Reading the interface of a 94-residue minibinder on an Actinomycetota methyltransferase

The target surface covered here is a mostly basic patch with a greasy side. Target R31, R76, K79, R127 and R187 supply positive charge. Target W126, V161 and M80 offer hydrophobic surface, and the loop running through target L153, D154, A155 and G156 forms one edge. The protein is a class I SAM-dependent methyltransferase, an enzyme family that transfers methyl groups from S-adenosylmethionine, and the sequence shown may be one domain of it. No binding measurements stand behind this answer: structures and effects alike are computed.

Target: MSGSPRGAEGGTAGTGGTGGTGTGGGPEAERHVWAVRTMDVRPDDRVLEIGCGHGVAVSLVAERLTGTGRITAIDRSAKMAAAARTRNRAHVDAGRAVIVQTAMNDADFERGAFDKVFAAHVGVFWRGPFSDAARVADWLAPHGRLYLFGQPLDAGQARSVGDSVARGVERAGFAVREVLIGDTAPRPTVCVIAQAATVTPPATATEGRGRRPGVSPPRTA

Starting binder: METTRYEITVRITESEEFEEYVELYTDQLKDTISLERGATEENEDGETVYVYRIVFNETPNLTLAGVLNVVLEAIDYSVDMDDPNSWSVTTKVL

A model of the two together, with the target as the first chain:
Amino acid sequence: MSGSPRGAEGGTAGTGGTGGTGTGGGPEAERHVWAVRTMDVRPDDRVLEIGCGHGVAVSLVAERLTGTGRITAIDRSAKMAAAARTRNRAHVDAGRAVIVQTAMNDADFERGAFDKVFAAHVGVFWRGPFSDAARVADWLAPHGRLYLFGQPLDAGQARSVGDSVARGVERAGFAVREVLIGDTAPRPTVCVIAQAATVTPPATATEGRGRRPGVSPPRTA
Amino acid sequence: METTRYEITVRITESEEFEEYVELYTDQLKDTISLERGATEENEDGETVYVYRIVFNETPNLTLAGVLNVVLEAIDYSVDMDDPNSWSVTTKVL
């Protein structure tokens, strides 16, 4: 069943879609469809994808940006950025999608630039110190939300992975809104939804006393 | 009741991105899946080939197909998958 010579000049008729291979229920498609539905992308949303890969999620988001919305997508891989641009050429030409080759910690966006920020692979978010997460908080509009997706390798650990990601996101300075599990093939997809934490009042506030015993100095026996 | 034990061997000409990507998934499963680096090889073009072995017992929740999906994603981030001289994957029942 090796059809090696078919890739270049296919008998494939469909030019505007997913290529017509008949694999429409594929595992990648389910997790991306669920992710975009979960974010409830609106026509005017300003969206950032961190780690866009081949740009599958970019395509799905851009199809919903029927108003003034735009998706910006970043990936540190030149190969992936090129692939994402090729997949999304129509959206890029229309000004609806922008693909940038950059690592997250090298990226620089304006404060409040995005209504929705997401990563389709939560592992991208964990590569560096949580100081990179603080920069993402600055990029979010006041009402904006962060969506961290993952498809854990062990399907039985979806809840525990989601809870672990949520704790990490809180340590990074976000307030967690929800932890969702989607019944996707081949394995469940987890989403942690967060927003920037409320700004703490300046140091003139008299807060910080009366904490529970867990704040005792480490040297106490 | 008996689970199938698999060994996936990955040969690849770029190692750092591959190893990092796989470890994002396997670090949470250290007791059930291993990633080990073997001796390097050299391909016909004289390029260094890094050899990785991934070993696990298949369960209803940790399947060969799922592990291969992660491996193939890691390869795709690391090399040009259209270049068959840059990578190969084999599987073996132990």

The starting binder used two helices and nearby loops. In helix 1, binder E17 and E20 formed salt bridges with target R76, L24 lay against target G123, and Y25 hydrogen-bonded to target H121 while covering target L153. In helix 2, binder E73 paired with target R31, D76 with target K79, and Y77 hydrogen-bonded to target D75. Between the helices, the backbone of binder N61 hydrogen-bonded to the backbone of target A155. Each candidate below is compared with the parent sequence, meaning the best design so far.

1. The first candidate carried the edits I33V and N61I, both in binder loops. The predicted effect was strongly negative, so the parent sequence stayed as it was. I33 had only a slight contact with target L153, while N61 sat against target A155 and G156. With both edits, the model no longer gave a trustworthy docking. A likely factor is that isoleucine put a branched, greasy side chain where a polar one had been, though the pair was not separated.

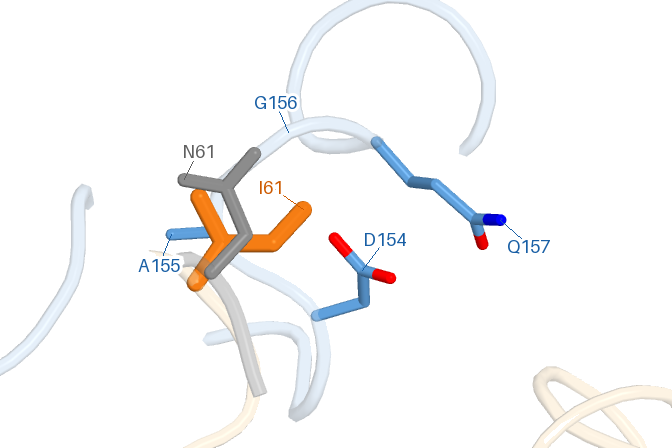
Binder N61I near target D154, A155, G156 and Q157, with the old side chain gray, the new one orange, the target's residues blue, and the variant laid onto the earlier design's pose. Only one of the repeated predictions is pictured each time, with dashes for its possible hydrogen bonds; only those that persist from model to model count as bonds in the text.

2. Next came Y21F, Y25H and L29Y, along one side of helix 1 and into the loop after it. The candidate had a strongly negative predicted effect and was not carried forward. Binder Y25 had bonded to target H121 and covered target L153, and L29 had rested on target L153 and D154. No reliable placement remained after the edits. Histidine's smaller ring may have covered L153 less well, but any of the three edits could have contributed.

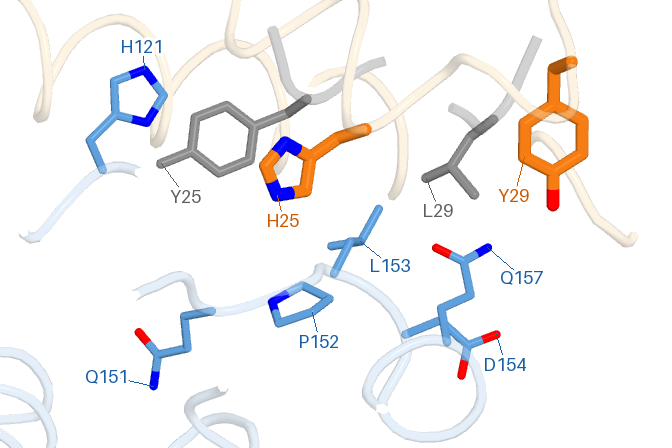
Binder edits Y25H and L29Y beside target H121, Q151, P152, L153, D154 and Q157.

3. This candidate combined E20Q in helix 1 with E73Y in helix 2. Again the predicted effect was strongly negative, and the parent sequence was kept. E20 had formed a salt bridge with target R76, and E73 one with target R31. The predicted complex lost its definition. Both edits removed a negative charge facing an arginine, which plausibly explains the drop without showing which mattered more.

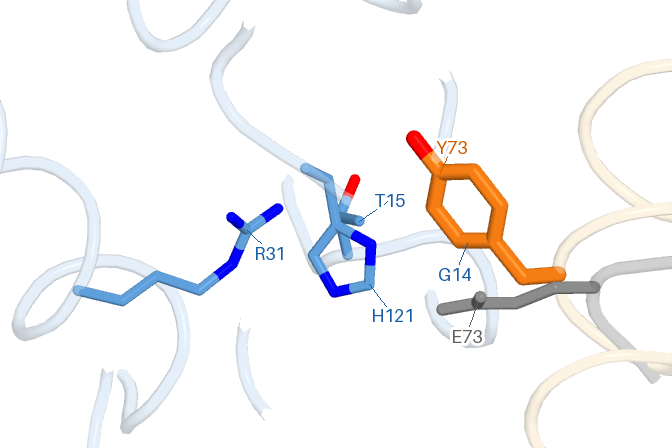
Binder E73Y with target G14, T15, R31 and H121.

4. E17F and Y21S were tried together on helix 1. Predicted effect: strongly negative, with no change to the parent sequence. E17 had held target R76 through a salt bridge, whereas Y21 had touched target H121 only lightly. The model could not place this candidate with confidence. Phenylalanine has neither the charge nor the polar group to answer an arginine, a probable part of the loss.

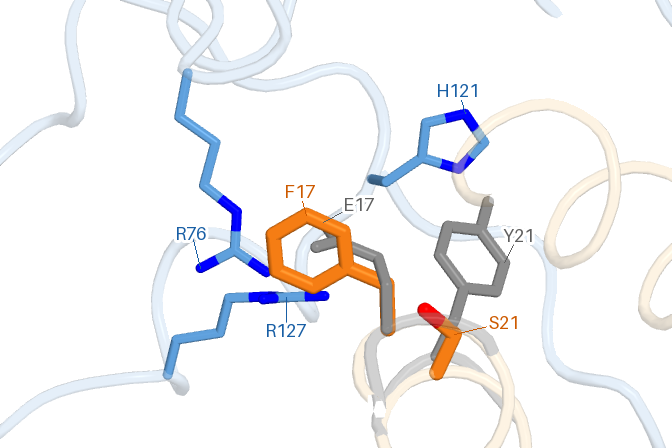
Binder edits E17F and Y21S near target R76, H121 and R127, with the variant laid onto the earlier design's pose.

5. Here the edits were L29I, D76Y and M81D. The predicted effect was negative, though less severely so, and the candidate was set aside. The pose shifted. I29 kept target D154 and exchanged L153 for Q157. Y76 hydrogen-bonded to target D75 and lay over target M80, but D76's links to target H54 and K79 were gone. Binder Y77 also lost its bond to target D75, and V79 its backbone bond to target K79. Tyrosine cannot replace aspartate's charge opposite a lysine, which may account for some of this.

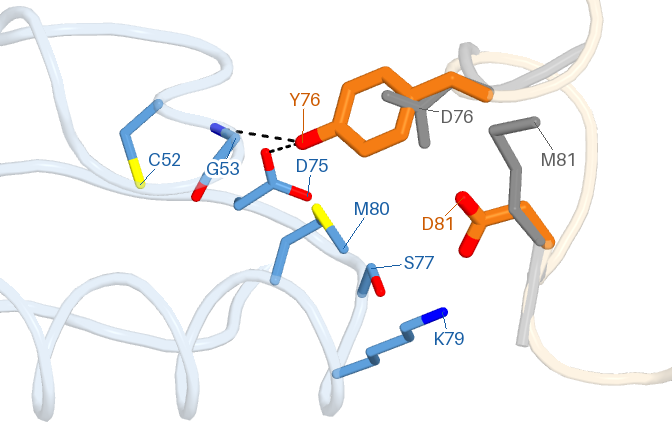
Binder edits D76Y and M81D around target C52, G53, D75, S77, K79 and M80, with the old binder laid onto the new pose.

6. N61F and M81A made up the next candidate. The predicted effect was strongly negative, and the parent sequence carried on. N61 sat close to target A155 and G156, and M81 had just a slight contact with target K79. No dependable docking came back. The bulk of phenylalanine may be hard to fit beside that loop, although M81A was present too.

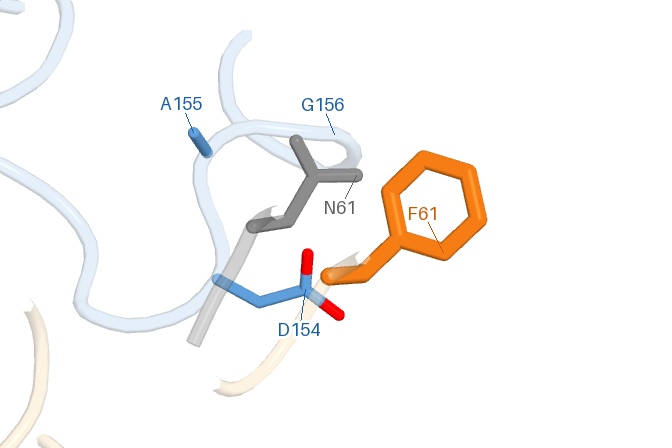
Binder N61F beside target D154, A155 and G156.

7. L24F on helix 1 was paired with V70L on helix 2. The predicted effect was negative, and neither edit was kept. The binder took up a different pose, in which F24 lay against target V122, W126, V161 and V165 instead of G123, and L70 rested on target L153. These are reasonable hydrophobic contacts, and they do not explain the poorer result.

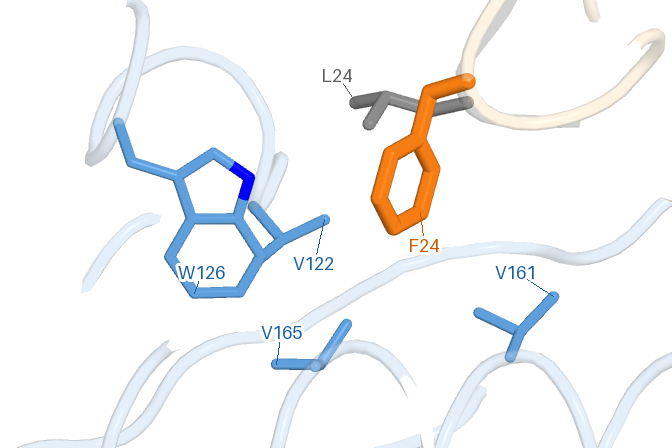
Binder L24F near target V122, W126, V161 and V165, with the old binder laid onto the new pose.

8. Two neighbors in helix 2 changed together: D76Y and Y77N. The candidate's predicted effect was negative, so the parent sequence remained. In a shifted pose, Y76 bonded to target H54 and R87, while N77 still touched target M80 but no longer bonded to target D75. Binder G66 and N69 gained hydrogen bonds to target R187, yet the salt bridges from D76 to target K79 and from E17 to target R76 disappeared. The new hydrogen bonds perhaps could not make up for the lost charge pairs.

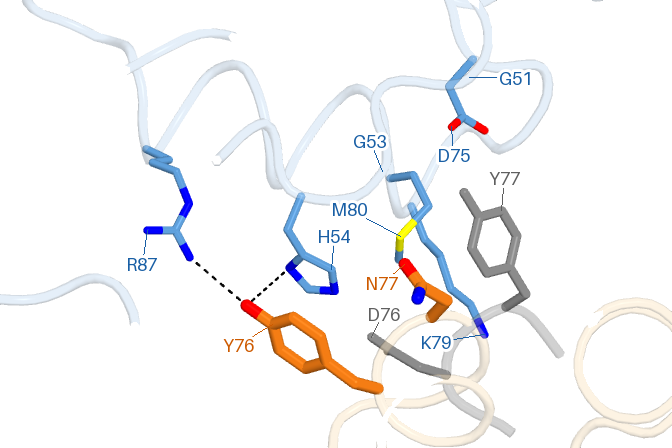
Binder edits D76Y and Y77N with target G51, G53, H54, D75, K79, M80 and R87.

9. This candidate brought E17H, Q28F and M81I. The predicted effect was positive, and all three edits entered the parent sequence. H17 kept a hydrogen bond to target R76 in place of the salt bridge. Q28 had only grazed target Q157 and V161, whereas F28 lay firmly against target V161 and V165. I81 still made only slight contact with target K79. A large aromatic side chain suits a valine-lined surface better than glutamine does, a plausible source of the gain, but the edits were not tested apart.

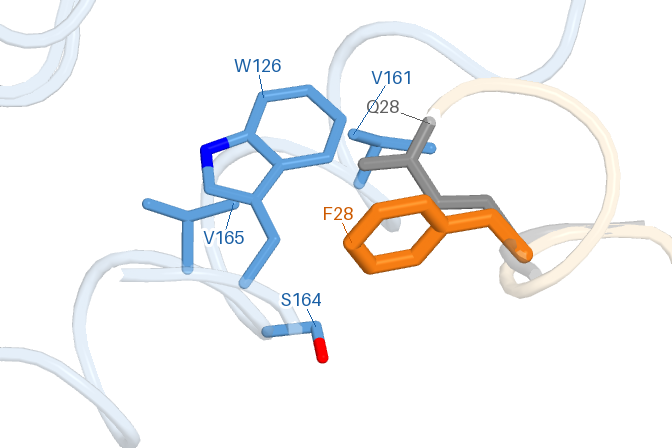
Binder Q28F beside target W126, V161, S164 and V165, with the old binder laid onto the new pose.

10. From that new parent sequence, F28I, L29V and D76L were introduced. The predicted effect was strongly negative, and none was carried forward. F28 had covered target V161 and V165, L29 had touched target L153, D154 and Q157, and D76 had paired with target K79. The model offered no dependable arrangement. Leucine's inability to pair with a lysine is one probable cause among three edits.

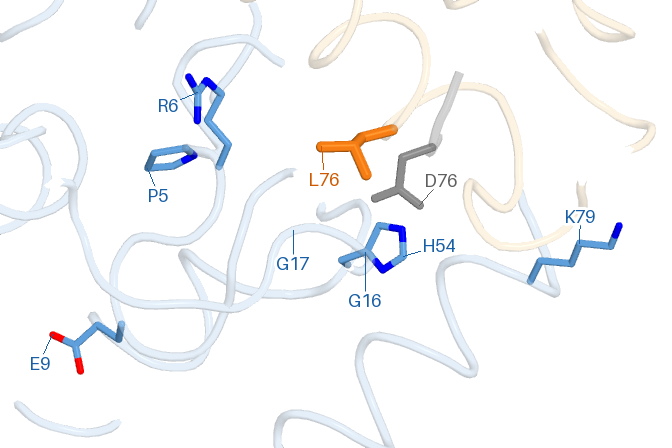
Binder D76L near target P5, R6, E9, G16, G17, H54 and K79.

11. D27K, F28S and N61F were combined next. The predicted effect was strongly negative, leaving the parent sequence in place. D27 had formed a salt bridge with target R127, F28 had covered the target valines, and N61 had sat by target A155 and G156. Confidence in the docking vanished. Lysine would set positive charge against positive charge at R127, which probably hurt, though the other edits may have done as much.

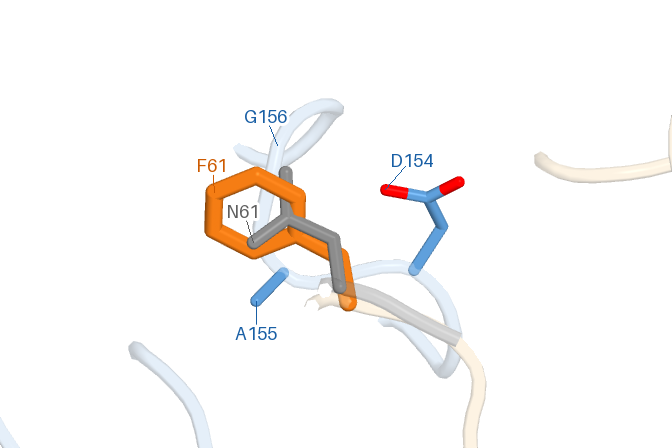
Binder N61F near target D154, A155 and G156, with the variant laid onto the earlier design's pose.

12. The edits here were F28E and N61D. For this candidate the predicted effect was strongly negative, and the parent sequence was retained. F28 had rested on target V161 and V165, and N61 on target A155 and G156. No credible pose emerged. A charged glutamate is a poor match for valines, a likely contributor alongside the unseparated change at 61.

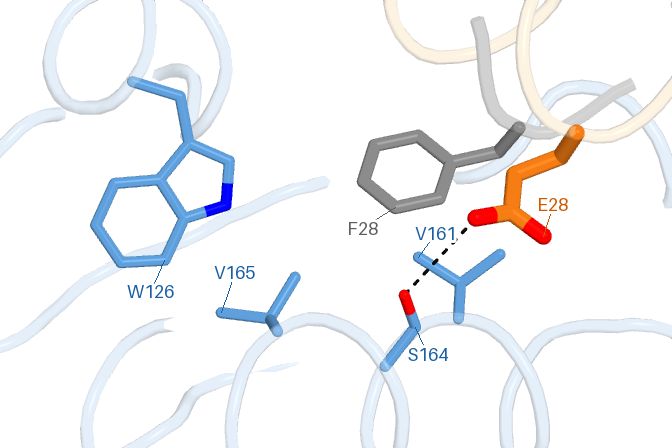
Binder F28E with target W126, V161, S164 and V165.

13. H17K and L24E both fell on helix 1. The predicted effect was strongly negative, and the parent sequence did not change. H17 had bonded to target R76, and L24 had lain against target H121, G123 and R127. The candidate had no well-defined complex. Lysine facing R76 would bring two positive charges together, a reasonable partial explanation.

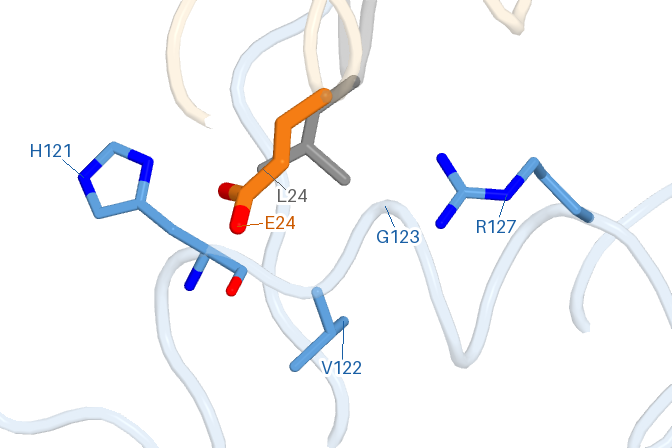
Binder L24E beside target H121, V122, G123 and R127.

14. H17E returned position 17 to glutamate, and E23G came with it. The predicted effect was positive, and both edits joined the parent sequence. E17 regained its salt bridge with target R76. E23 had paired with target R127, while G23 bonded to R127 through its backbone. The pose shifted so that binder L24 reached target W126 and D27 hydrogen-bonded to the same tryptophan. Restoring opposite charges at R76 may have helped, but the share due to E23G is unknown.

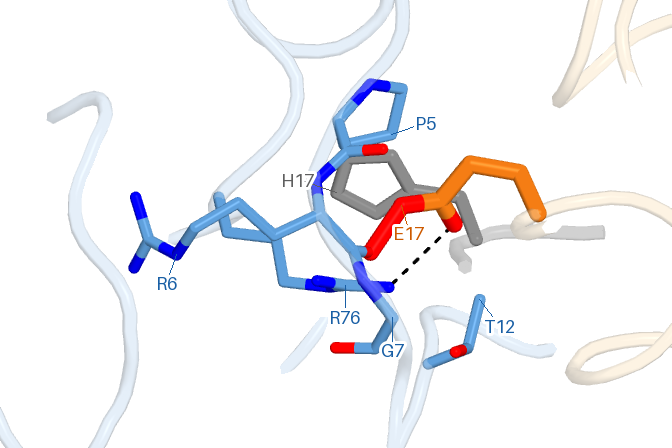
Binder H17E near target P5, R6, G7, T12 and R76.

15. Three edits followed: E14R, G23A and V79I. The predicted effect was strongly negative, and the candidate was dropped. Position 14 had no steady target contact before or after, and I79 kept the backbone bond to target K79. A23 touched target R127 but lost the backbone bond, L24 moved from target W126 to G123, and D27 lost its bond to W126. These modest changes do not fully explain so large a drop.

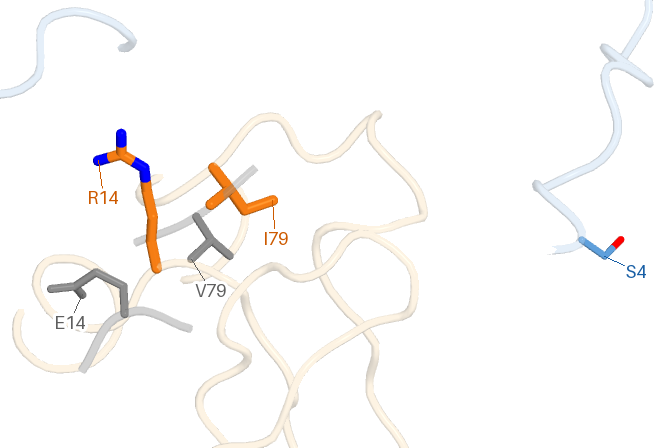
Binder edits V79I and E14R near target S4.

16. Y25F and F28Q were tested together. The predicted effect was strongly negative, so the parent sequence stood. F25 still covered target H121 and L153. Q28 kept target V161 but lost W126, S164 and the backbone bond to Q157, and D27's bond to target W126 went too. Glutamine is a weaker partner for an aromatic and hydrophobic surface, which fits the result, though Y25F was not isolated.

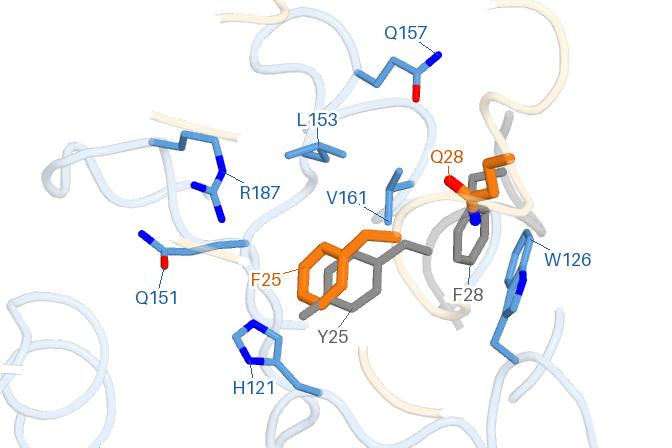
Binder edits F28Q and Y25F with target H121, W126, Q151, L153, Q157, V161 and R187.

17. Y21A, F28N and A39E formed this candidate. The predicted effect was strongly negative, and the parent sequence was unchanged. Neither Y21 nor A39 had a steady target contact, whereas F28 covered target W126, V161 and S164. The docking became unreliable. Swapping a large aromatic for a small polar side chain is the likeliest factor, but not a proven one.

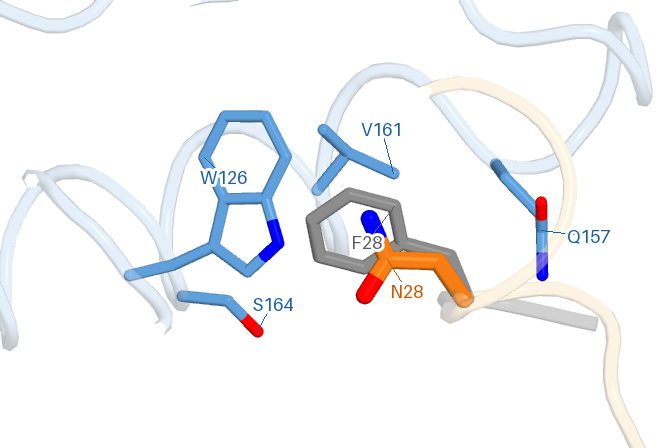
Binder F28N near target W126, Q157, V161 and S164, with the variant laid onto the earlier design's pose.

The best design overall was therefore the candidate from paragraph 14. It differed from the start by E23G, Q28F and M81I, and its predicted improvement over the start was large.

Final binder: METTRYEITVRITESEEFEEYVGLYTDFLKDTISLERGATEENEDGETVYVYRIVFNETPNLTLAGVLNVVLEAIDYSVDIDDPNSWSVTTKVL

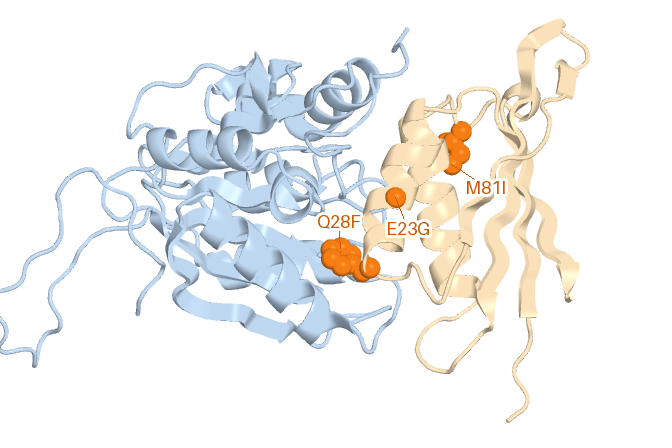
The whole final complex, with the target pale blue, the binder pale orange, and side chains that differ from the start as orange spheres.

What does this target want from a binder? The predictions favored negative charge opposite its basic residues: E17 for target R76, D27 for R127, E73 for R31 and D76 for K79. Histidine at 17 was tolerated in one improved candidate, but phenylalanine and lysine appeared only in poor ones. At 28, they favored phenylalanine against target W126 and V161; isoleucine, serine, glutamate, glutamine and asparagine all came with losses, always alongside other edits.

Leucine at 24, tyrosine at 25 and leucine at 29 were the best-supported choices around target H121, W126, L153 and D154. Tyrosine at 77 also looked worth keeping for target D75 and M80. At 61, asparagine beside target A155 outlasted isoleucine, phenylalanine and aspartate, though none was tried alone. Glycine at 23 was favored over alanine with the same caution.

The things to avoid, as far as these predictions go, are positive charge facing the target's arginines, polar or charged side chains at 28, and trading D76 for tyrosine or leucine. Single-edit tests would be needed to settle how much each position matters.